# Reshaping an antibody interface against a BON domain-containing protein

The target is a BON domain-containing protein, or one domain of it: MMTHESGKDPRSASRSKDREDLAQCIEGYIERRASGRIRDLHVVCSEDKIILQGRSRTYHAKQLAQEAALDLTDGHSLLANQIVVC

The starting binder is an antibody Fv: VH: EVQLVESGGGVVQPGGSLRLSCAASGFIFRHSIMHWVRQAPGKGLEWVSVITGDGFEIYYADSVKGRFSISRDDSKNSLYLQMNSLRTEDTALYYCAKIPPFATRDPSGRLTLSNVWGQGTTVTVSS VL: QSVLTQPPSASGTPGQRVTISCSGSSSNIGSSSVNWYQQLPGTAPKLLIYSNNNRPSGVPDRFSGSKSGTSASLAISGLQSEDEADYYCAAFEGTFRLVFGGGTKLTVL

Predicted structure:
């Protein structure tokens, strides 16, 4: 018997922690892969997509950030690359 | 369907070399983090090496560092392990495996972890 | 030897509950998700539990996982003869380095 307690799914806290850990790992991998060329880098992992935010001087660095995120998400996650090239 | 098929195992003397291959199908290989894992006869699983989808990061177990080299060819959906300076303790069944570090959502929205193993290829290092 | 520590064997009778422990460190279990694999004789490992306590499709709910600090545990309730297998815990050191436990041979008496 797996009785639900007071509206908290036992996996709910795990899922929040996993998404926070994933976002931090993607940020770290992007920093290494793009050699720190993404300024104000921030990664948001929502339930249905991964959002990359920041500023870059080149489209090449923006693309490197995207490839890094896809590697860590097995190519299957919805990805929004909002890094601004300026 | 998702599949990994290893080949290239055989019998070799200490100090010899072998090149293992792993053919992948049924998934997007170029973004898959790929591993080699081995299992000596009657023993447990031992991680050997990993390569990221873009090949930017590669790591080895200390027991094989400097002797083994992992590589991939995305145009052929293939993973390789070049094994040099082989020792008797390298005798094992060698598995190719797709093991991402994080669970992700599939198109239906379910959180899942991809997990694909081949059936392995046997390497025997003996005199 | 193995990076993660498991008991080398465990046993139970049909219907019993068995637990298998897995001990690591802050650099692996303490900082990453834990997976469990079942390996039947002569076969490749099969993912049994992922992300500490999730079951893949097709794995019965009598298998459950948990993690606390630098340790993890696999529980098998309602033990059945087909559960006789080797069981391995796994975790990551850093993002990409996979580490395994030494394995536990489960015997169903």
């Amino acid at each position: 018997m797996m009785t639900h307690e007071s509206g908290k799914d036992p996996r709910s806290a795990s899922r929040s922690k996993d998404r926070e850990d994933l976002a931090q790992c993607i940020e770290g991998y992007i920093e290494r892969r793009a050699s720190g060329r993404i300024r104000d880098l921030h990664v948001v992992c929502s339930e249905d997509k991964i959002i990359l935010q920041g500023r870059s001087r080149t489209y090449h660095a923006k693309q490197l950030a995207q490839e890094a995120a896809l590697d860590l998400t097995d190519g299957h996650s919805l990805l929004a690359n909002q890094i601004v090239v300026c | 369907e998702v599949q990994l098929v290893e080949s290239g195992g055989g019998v070799v003397q200490p100090g010899g070399s072998l090149r293992l291959s792993c053919a992948a199908s049924g998934f997007i290989f170029r973004h898959s983090i790929m591993h080699w894992v081995r299992q000596a006869p009657g023993k447990g699983l031992e991680w050997v090496s990993v390569i990221t989808g873009d090949g930017f990061e590669i790591y080895y177990a200390d027991s094989v560092k400097g002797r083994f080299s992992i590589s991939r060819d995305d145009s052929k959906n293939s993973l390789y392990l070049q094994m040099n300076s082989l020792r008797t303790e390298d005798t094992a069944l060698y598995y190719c495996a797709k093991i991402p570090p994080f669970a992700t959502r599939d198109p239906s929205g379910r959180l899942t972890l991809s997990n694909v193993w081949g059936q392995g290829t046997t390497v025997t290092v003996s005199s | 030897q193995s990076v993660l520590t498991q008991p080398p064997s465990a046993s139970g009778t049909p219907g019993q509950r068995v637990t298998i422990s897995c001990s690591g460190s802050s650099s692996n279990i303490g900082s990453s998700s834990v997976n469990w694999y079942q390996q039947l004789p002569g076969t490749a490992p099969k993912l049994l539990i992922y992300s500490n306590n999730n079951r893949p499709s097709g794995v019965p709910d009598r298998f459950s996982g948990s993690k606390s600090g630098t340790s993890a545990s696999l529980a098998i309730s309602g033990l059945q003869s087909e559960d006789e297998a080797d069981y391995y815990c796994a975790a990551f050191e850093g993002t990409f380095r996979l580490v395994f436990g030494g394995g536990t041979k489960l015997t169903v008496l």

The site is largely helical. Target L22, C25, Y29 and L72 offer nonpolar surface, R15, R32 and R33 supply positive charge, and an acidic stretch runs from E67 and D71 into a loop at D74.

Binder residues are labelled VH or VL, and unlabelled residues are the target's. Numbering is sequential along each chain. All structures and binding outcomes here are computed, not measured. Each mutant builds on the best design so far, and only predicted improvements are kept.

## Across the CDR loops

The VH D54F plus VH F102L mutant should bind much as the starting design does. VH D54, in CDR-H2, gives up a salt bridge to R33 and hydrogen bonds to Y29 and D71, but removing its charge from beside D71 may compensate. In CDR-H3, leucine covers L22 and C25 as phenylalanine does.

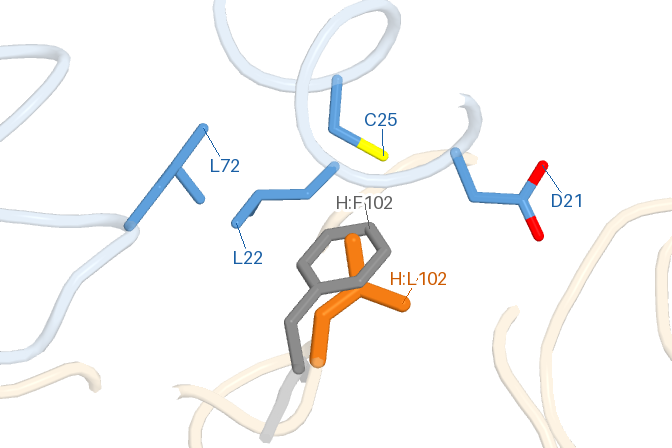
VH F102L near D21, L22, C25 and L72, with the old side chain gray, the new one orange and target residues blue. Only one of the repeated predictions is pictured each time, with dashes for its possible hydrogen bonds; a bond that most other predictions lack is treated as absent in the text.

For binding, VH I28F with VL T95F presumably makes the antibody inferior to the starting design. VH position 28 loses its faint contact with G75, while the new CDR-L3 ring lies against C25 and Y29. VH T52 and VH D54 lose their hydrogen bonds to Y29, so the added bulk may disturb CDR-H2.

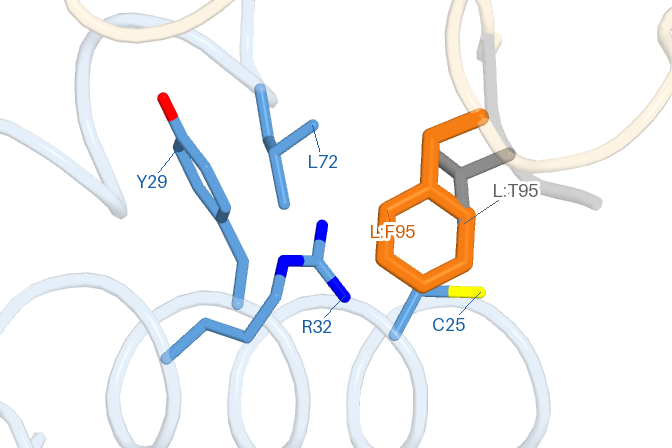
VL T95F beside target C25, Y29, R32 and L72.

## CDR-H3 and its neighbors

Model output for VH T104L with VH R105Y: improved binding. Leucine extends threonine's contact with T73 to L22 and H76. The arginine hydrogen-bonds to the E47 backbone but sits near the positive R15 and R19, whereas tyrosine rests against R15 and hydrogen-bonds to D18. Wider packing and less repulsion may both help, and both replacements are kept.

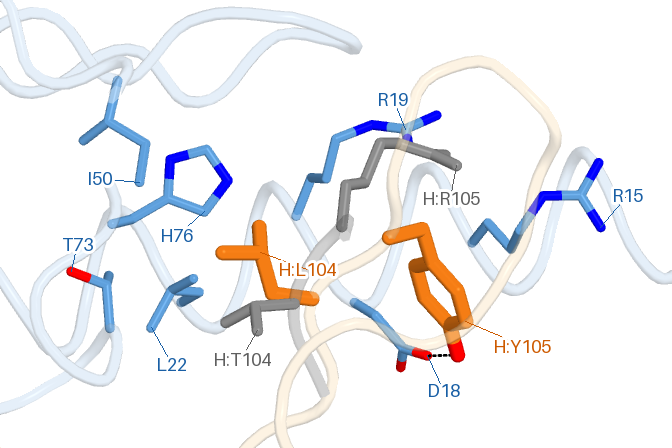
VH T104L and VH R105Y near target R15, D18, L22, T73 and H76, with the old binder laid onto the new pose.

After VH I28N and VH P100N, the antibody is predicted to bind more tightly, and both carry forward. VH position 28 loosens its contact with G75. Proline only grazes D74, but VH N100 hydrogen-bonds to it and to the L72 backbone, plausibly because an amide offers the donors that proline lacks. Meanwhile, VH L104 shifts from L22 toward D74, and VH Y105 loses its bond to D18.

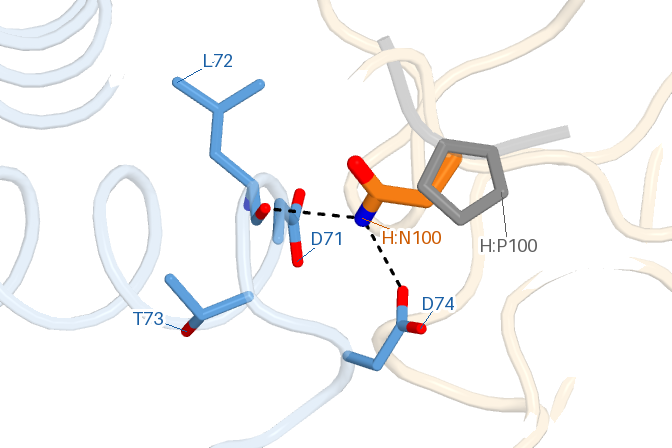
VH P100N beside target D71, L72, T73 and D74.

The VH D54W plus VH Y105Q mutant is expected to bind less avidly than the best design so far. Tryptophan trades aspartate's contacts with Y29, R33 and D71 for a hydrogen bond to E67, whose salt bridge with VH R30 disappears. Glutamine scarcely reaches R15, where the tyrosine ring rests. Either change could be responsible.

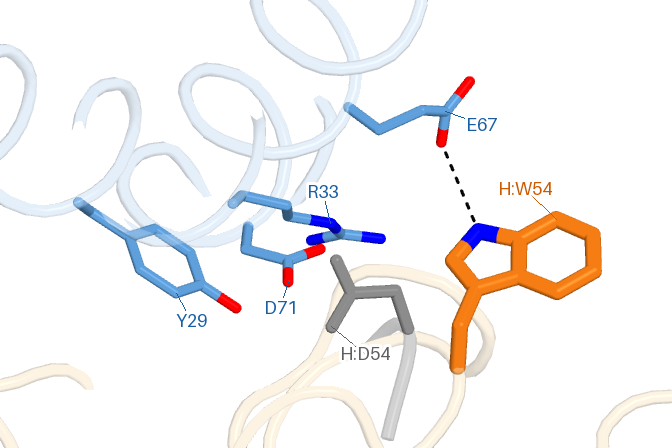
VH D54W among target Y29, R33, E67 and D71.

In binding terms, VH L104Y with VL N54E presumably leaves the antibody far inferior to the best design so far. Tyrosine keeps the contacts with T73 and D74 and adds a hydrogen bond to D74, while the VL residue remains marginal near R11. CDR-H2 loses contacts with Y29 and R32, but the local changes do not explain so large a drop.

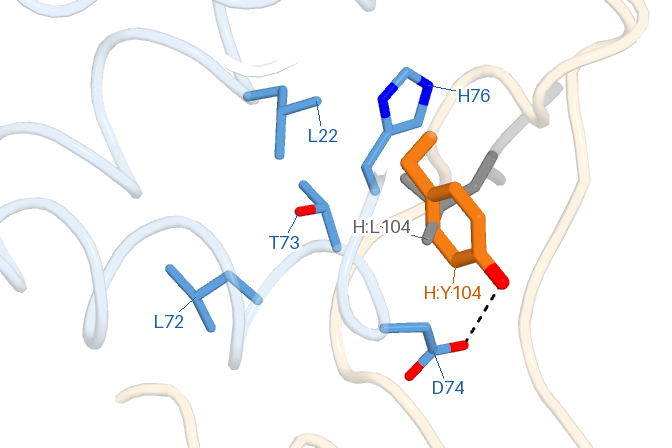
VH L104Y near target T73, D74 and H76.

Model output for VH F102Y with VH L104I: impaired binding. Both positions keep their partners: D21, L22 and C25 for the ring, T73 and D74 for the aliphatic side chain. However, VH N100 loses its bond to the L72 backbone and its packing against D74, which may outweigh a regained bond between VH Y105 and D18.

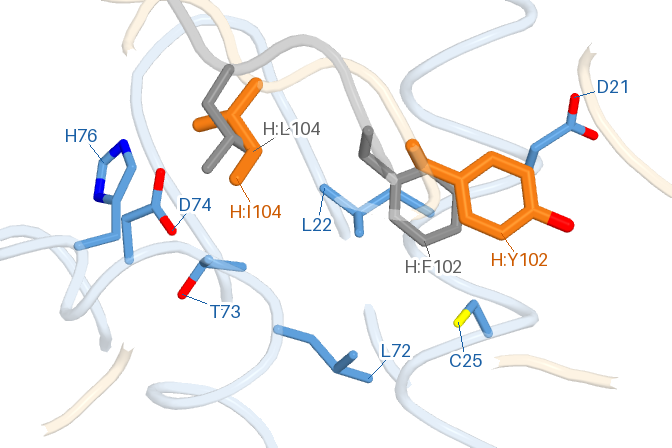
VH F102Y and VH L104I with target D21, L22, C25, T73 and D74.

After VH F56D and VH L104R, the antibody is predicted to bind far more loosely. Aspartate forms a salt bridge with R33 but abandons the ring's contacts with Y29 and R32. Arginine finds no stable partner where leucine meets T73 and D74. Complementary charge seems a poor substitute for packing here.

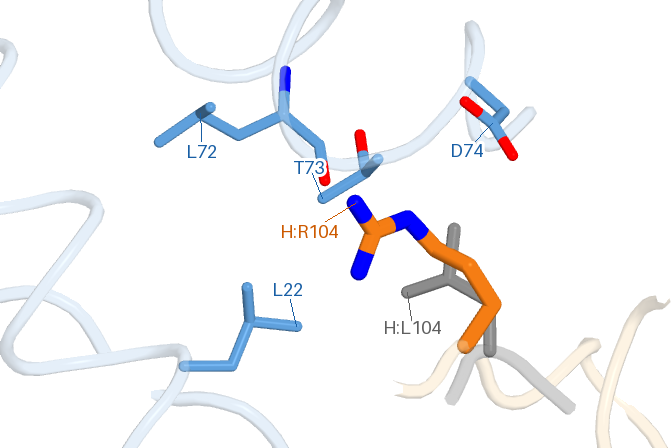
VH L104R near target L22, L72, T73 and D74.

The VH R30G plus VH N100P mutant is expected to bind less avidly than the best design so far. Glycine removes the CDR-H1 salt bridge to E67, and restoring proline removes the hydrogen bonds to L72 and D74. Both losses plausibly weaken the modelled hold on the acidic stretch, though their shares cannot be separated.

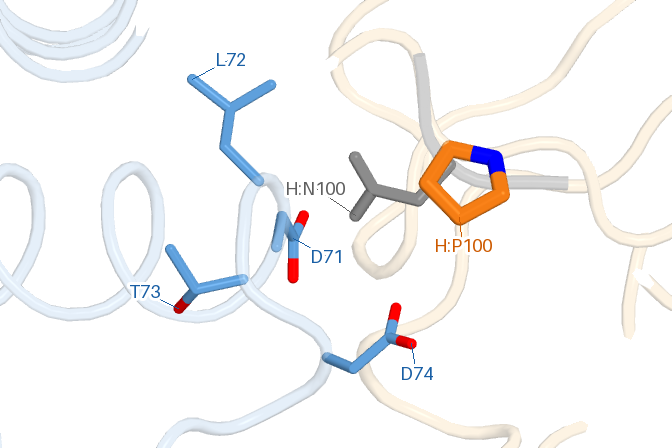
VH N100P beside target D71, L72, T73 and D74.

For binding, VH T52H with VH Y105W presumably puts the antibody on par with the best design so far. Histidine preserves threonine's hydrogen bond to Y29. Tryptophan leaves R15 for R19, S46 and E47. New bonds to D18 elsewhere may offset the loss of CDR-H2 backbone bonds to D71.

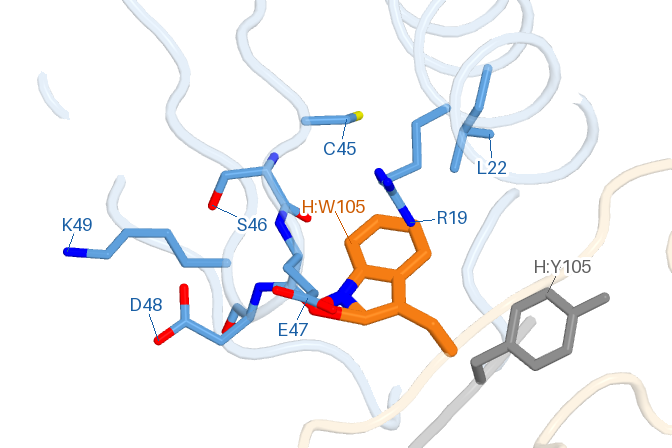
VH Y105W near target R19, S46 and E47.

Model output for VH F102Y with VL S51T: weaker binding. The ring still meets D21, L22 and C25, and threonine, like serine, only brushes D18 from CDR-L2. VH S114 even gains a hydrogen bond to D74, so the contacts leave this result unexplained.

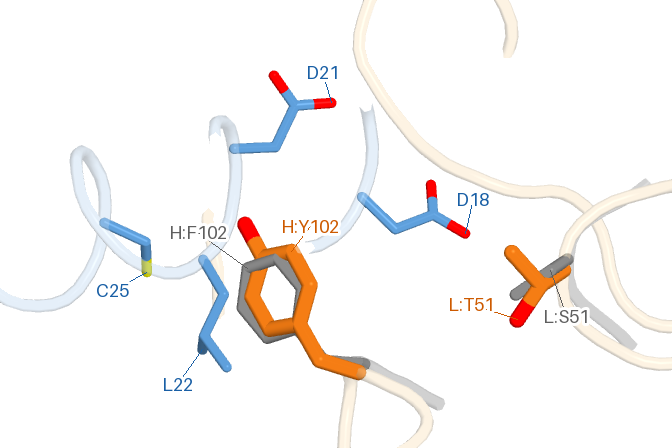
VH F102Y and VL S51T with target D18, D21, L22 and C25.

## CDR-H2 and the surrounding loops

After VH N28I and VH D54R, the antibody is predicted to bind as before. Isoleucine regains contact with G75. Reversing the charge at VH position 54 creates salt bridges to E67 and D71, but replaces attraction to R33 with like charge, and VH R30 loses E67. The exchanges appear to cancel.

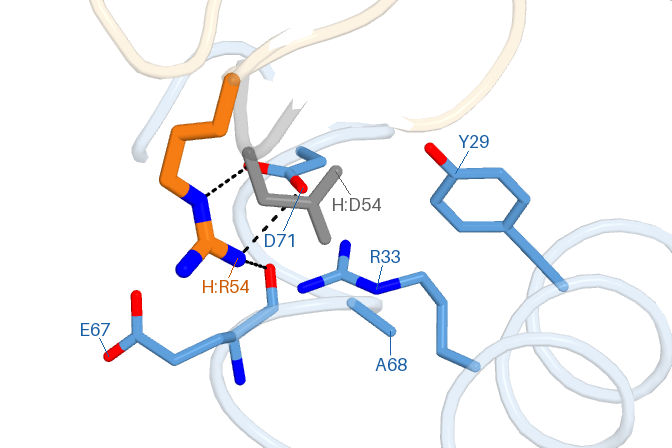
VH D54R among target Y29, R33, E67 and D71.

The VH F102Y plus VH L104Y mutant should bind about as well as the best design so far. VH Y102 keeps the same partners, while VH Y104 adds contact with H76 and a hydrogen bond to D74 in a shifted pose. Both replacements also occur in poorer mutants, so their effects seem to depend on context.

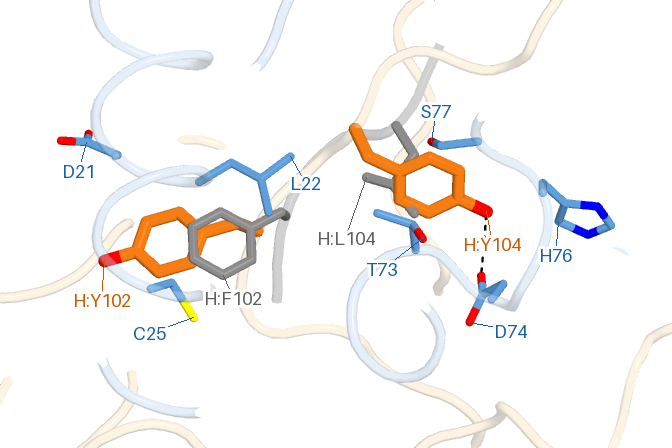
VH F102Y and VH L104Y with target D21, L22, C25, T73, D74 and H76.

As a binder, the mutant with VH N28Q and VH F56N is presumably inferior to the best design so far. Glutamine stays at the fringe of D74 and G75. VH N56 retains R33 but loses Y29 and R32, as aspartate does there, again suggesting that the ring's broad surface matters.

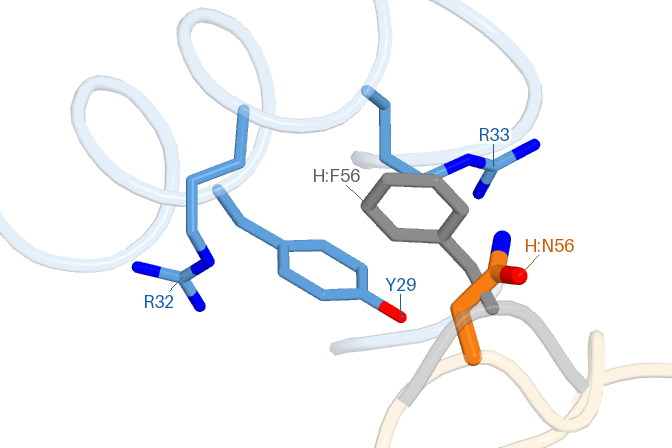
VH F56N beside target Y29, R32 and R33.

Model output for VH Y105D with VL S51N: greatly impaired binding. Aspartate swaps ring packing against R15 for a salt bridge, and asparagine turns a glancing contact with D18 into a hydrogen bond. These polar gains may not repay the lost packing and the cost of shedding water.

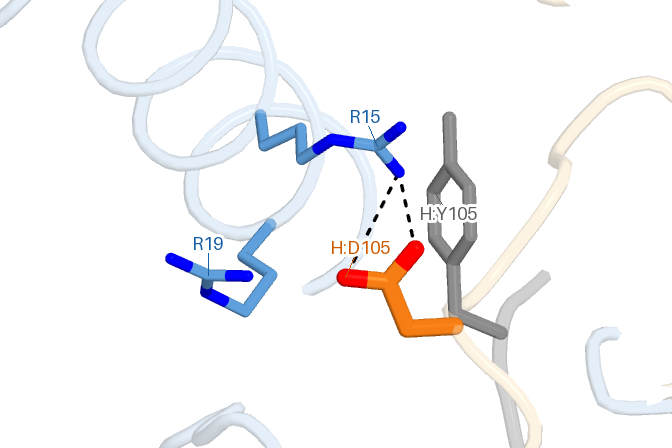
VH Y105D near target R15 and R19.

With VH N28I and VH L104V, predicted binding stays about the same. Isoleucine again meets G75, and the shorter valine keeps T73 but not D74. Since both mutants that restore VH I28 hold level, the earlier gain probably owes more to VH P100N than to VH I28N, although neither is tested alone.

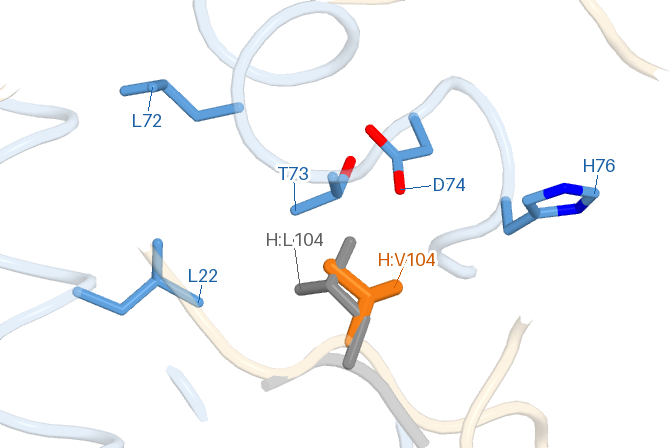
VH L104V near target T73, D74 and H76.

The VH D54A plus VH G55S mutant is expected to bind more avidly than the best design so far, and both replacements are kept. Alanine gives up aspartate's bonds to Y29, R33 and D71, and VH position 55 still has no lasting target contact. No new contact explains the gain. Relief of repulsion from D71 or a less flexible loop may contribute, but other mutants that remove this charge show no improvement.

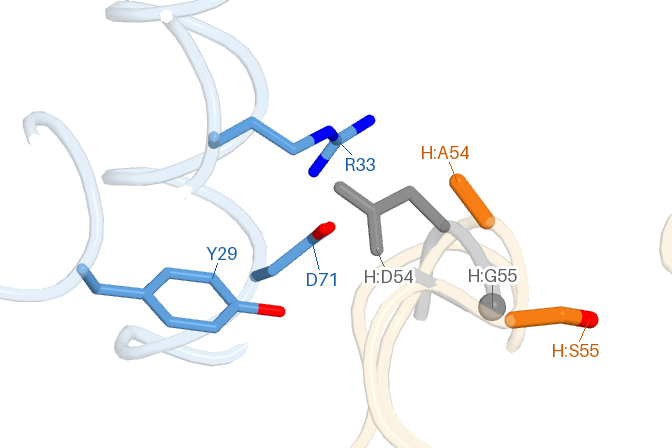
VH D54A and VH G55S near target Y29, R33 and D71.

For binding, VH G53R with VL F96M presumably makes the antibody far inferior to the best design so far. Beforehand, the glycine lies close to Y29, R33 and D71, and the VL ring rests on Y29 and L72. The mutant yields no reliable pose, so crowding by arginine and lost aromatic packing remain conjectures.

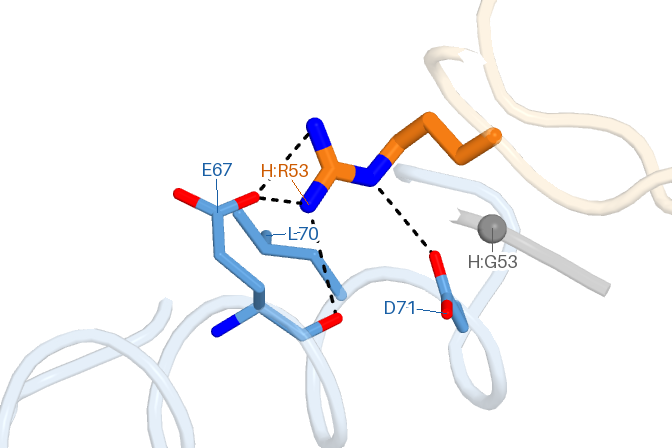
VH G53R with target E67, L70 and D71.

## The whole interface

The best design overall carries VH I28N, VH D54A, VH G55S, VH P100N, VH T104L and VH R105Y. It is predicted to bind far better than the start, through a confidently modelled interface.

Its sequence is: VH: EVQLVESGGGVVQPGGSLRLSCAASGFNFRHSIMHWVRQAPGKGLEWVSVITGASFEIYYADSVKGRFSISRDDSKNSLYLQMNSLRTEDTALYYCAKINPFALYDPSGRLTLSNVWGQGTTVTVSS VL: QSVLTQPPSASGTPGQRVTISCSGSSSNIGSSSVNWYQQLPGTAPKLLIYSNNNRPSGVPDRFSGSKSGTSASLAISGLQSEDEADYYCAAFEGTFRLVFGGGTKLTVL

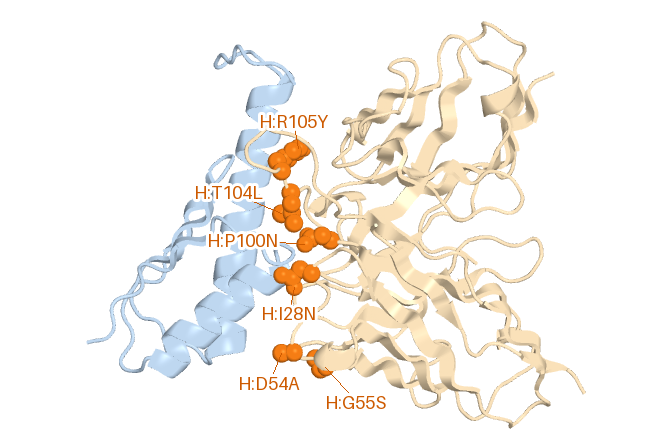
The final complex, with the target pale blue, the binder pale orange and the changed side chains as orange spheres.

The predictions favor polar partners along the acidic stretch: positive VH R30 and VH K98 for E67 and D74, VH H31 for D71, and an amide at VH position 100 for D74 and the L72 backbone. Elsewhere they favor rings, with VH F56 across Y29, R32 and R33, VH F102 over L22 and C25, VH Y105 against R15, and VL F96 on Y29 and L72. VH T52 and VH E57 add polar links to Y29 and R32. Leucine suits VH position 104 beside T73, and small, neutral side chains suit VH positions 54 and 55.

Because the replacements come in pairs, these preferences are inferences. The predictions disfavor mutants that trade the rings at VH positions 56 and 105 for smaller polar groups, or that put arginine at VH position 53 or 104. They also caution against giving up a well-packed side chain just to gain a salt bridge.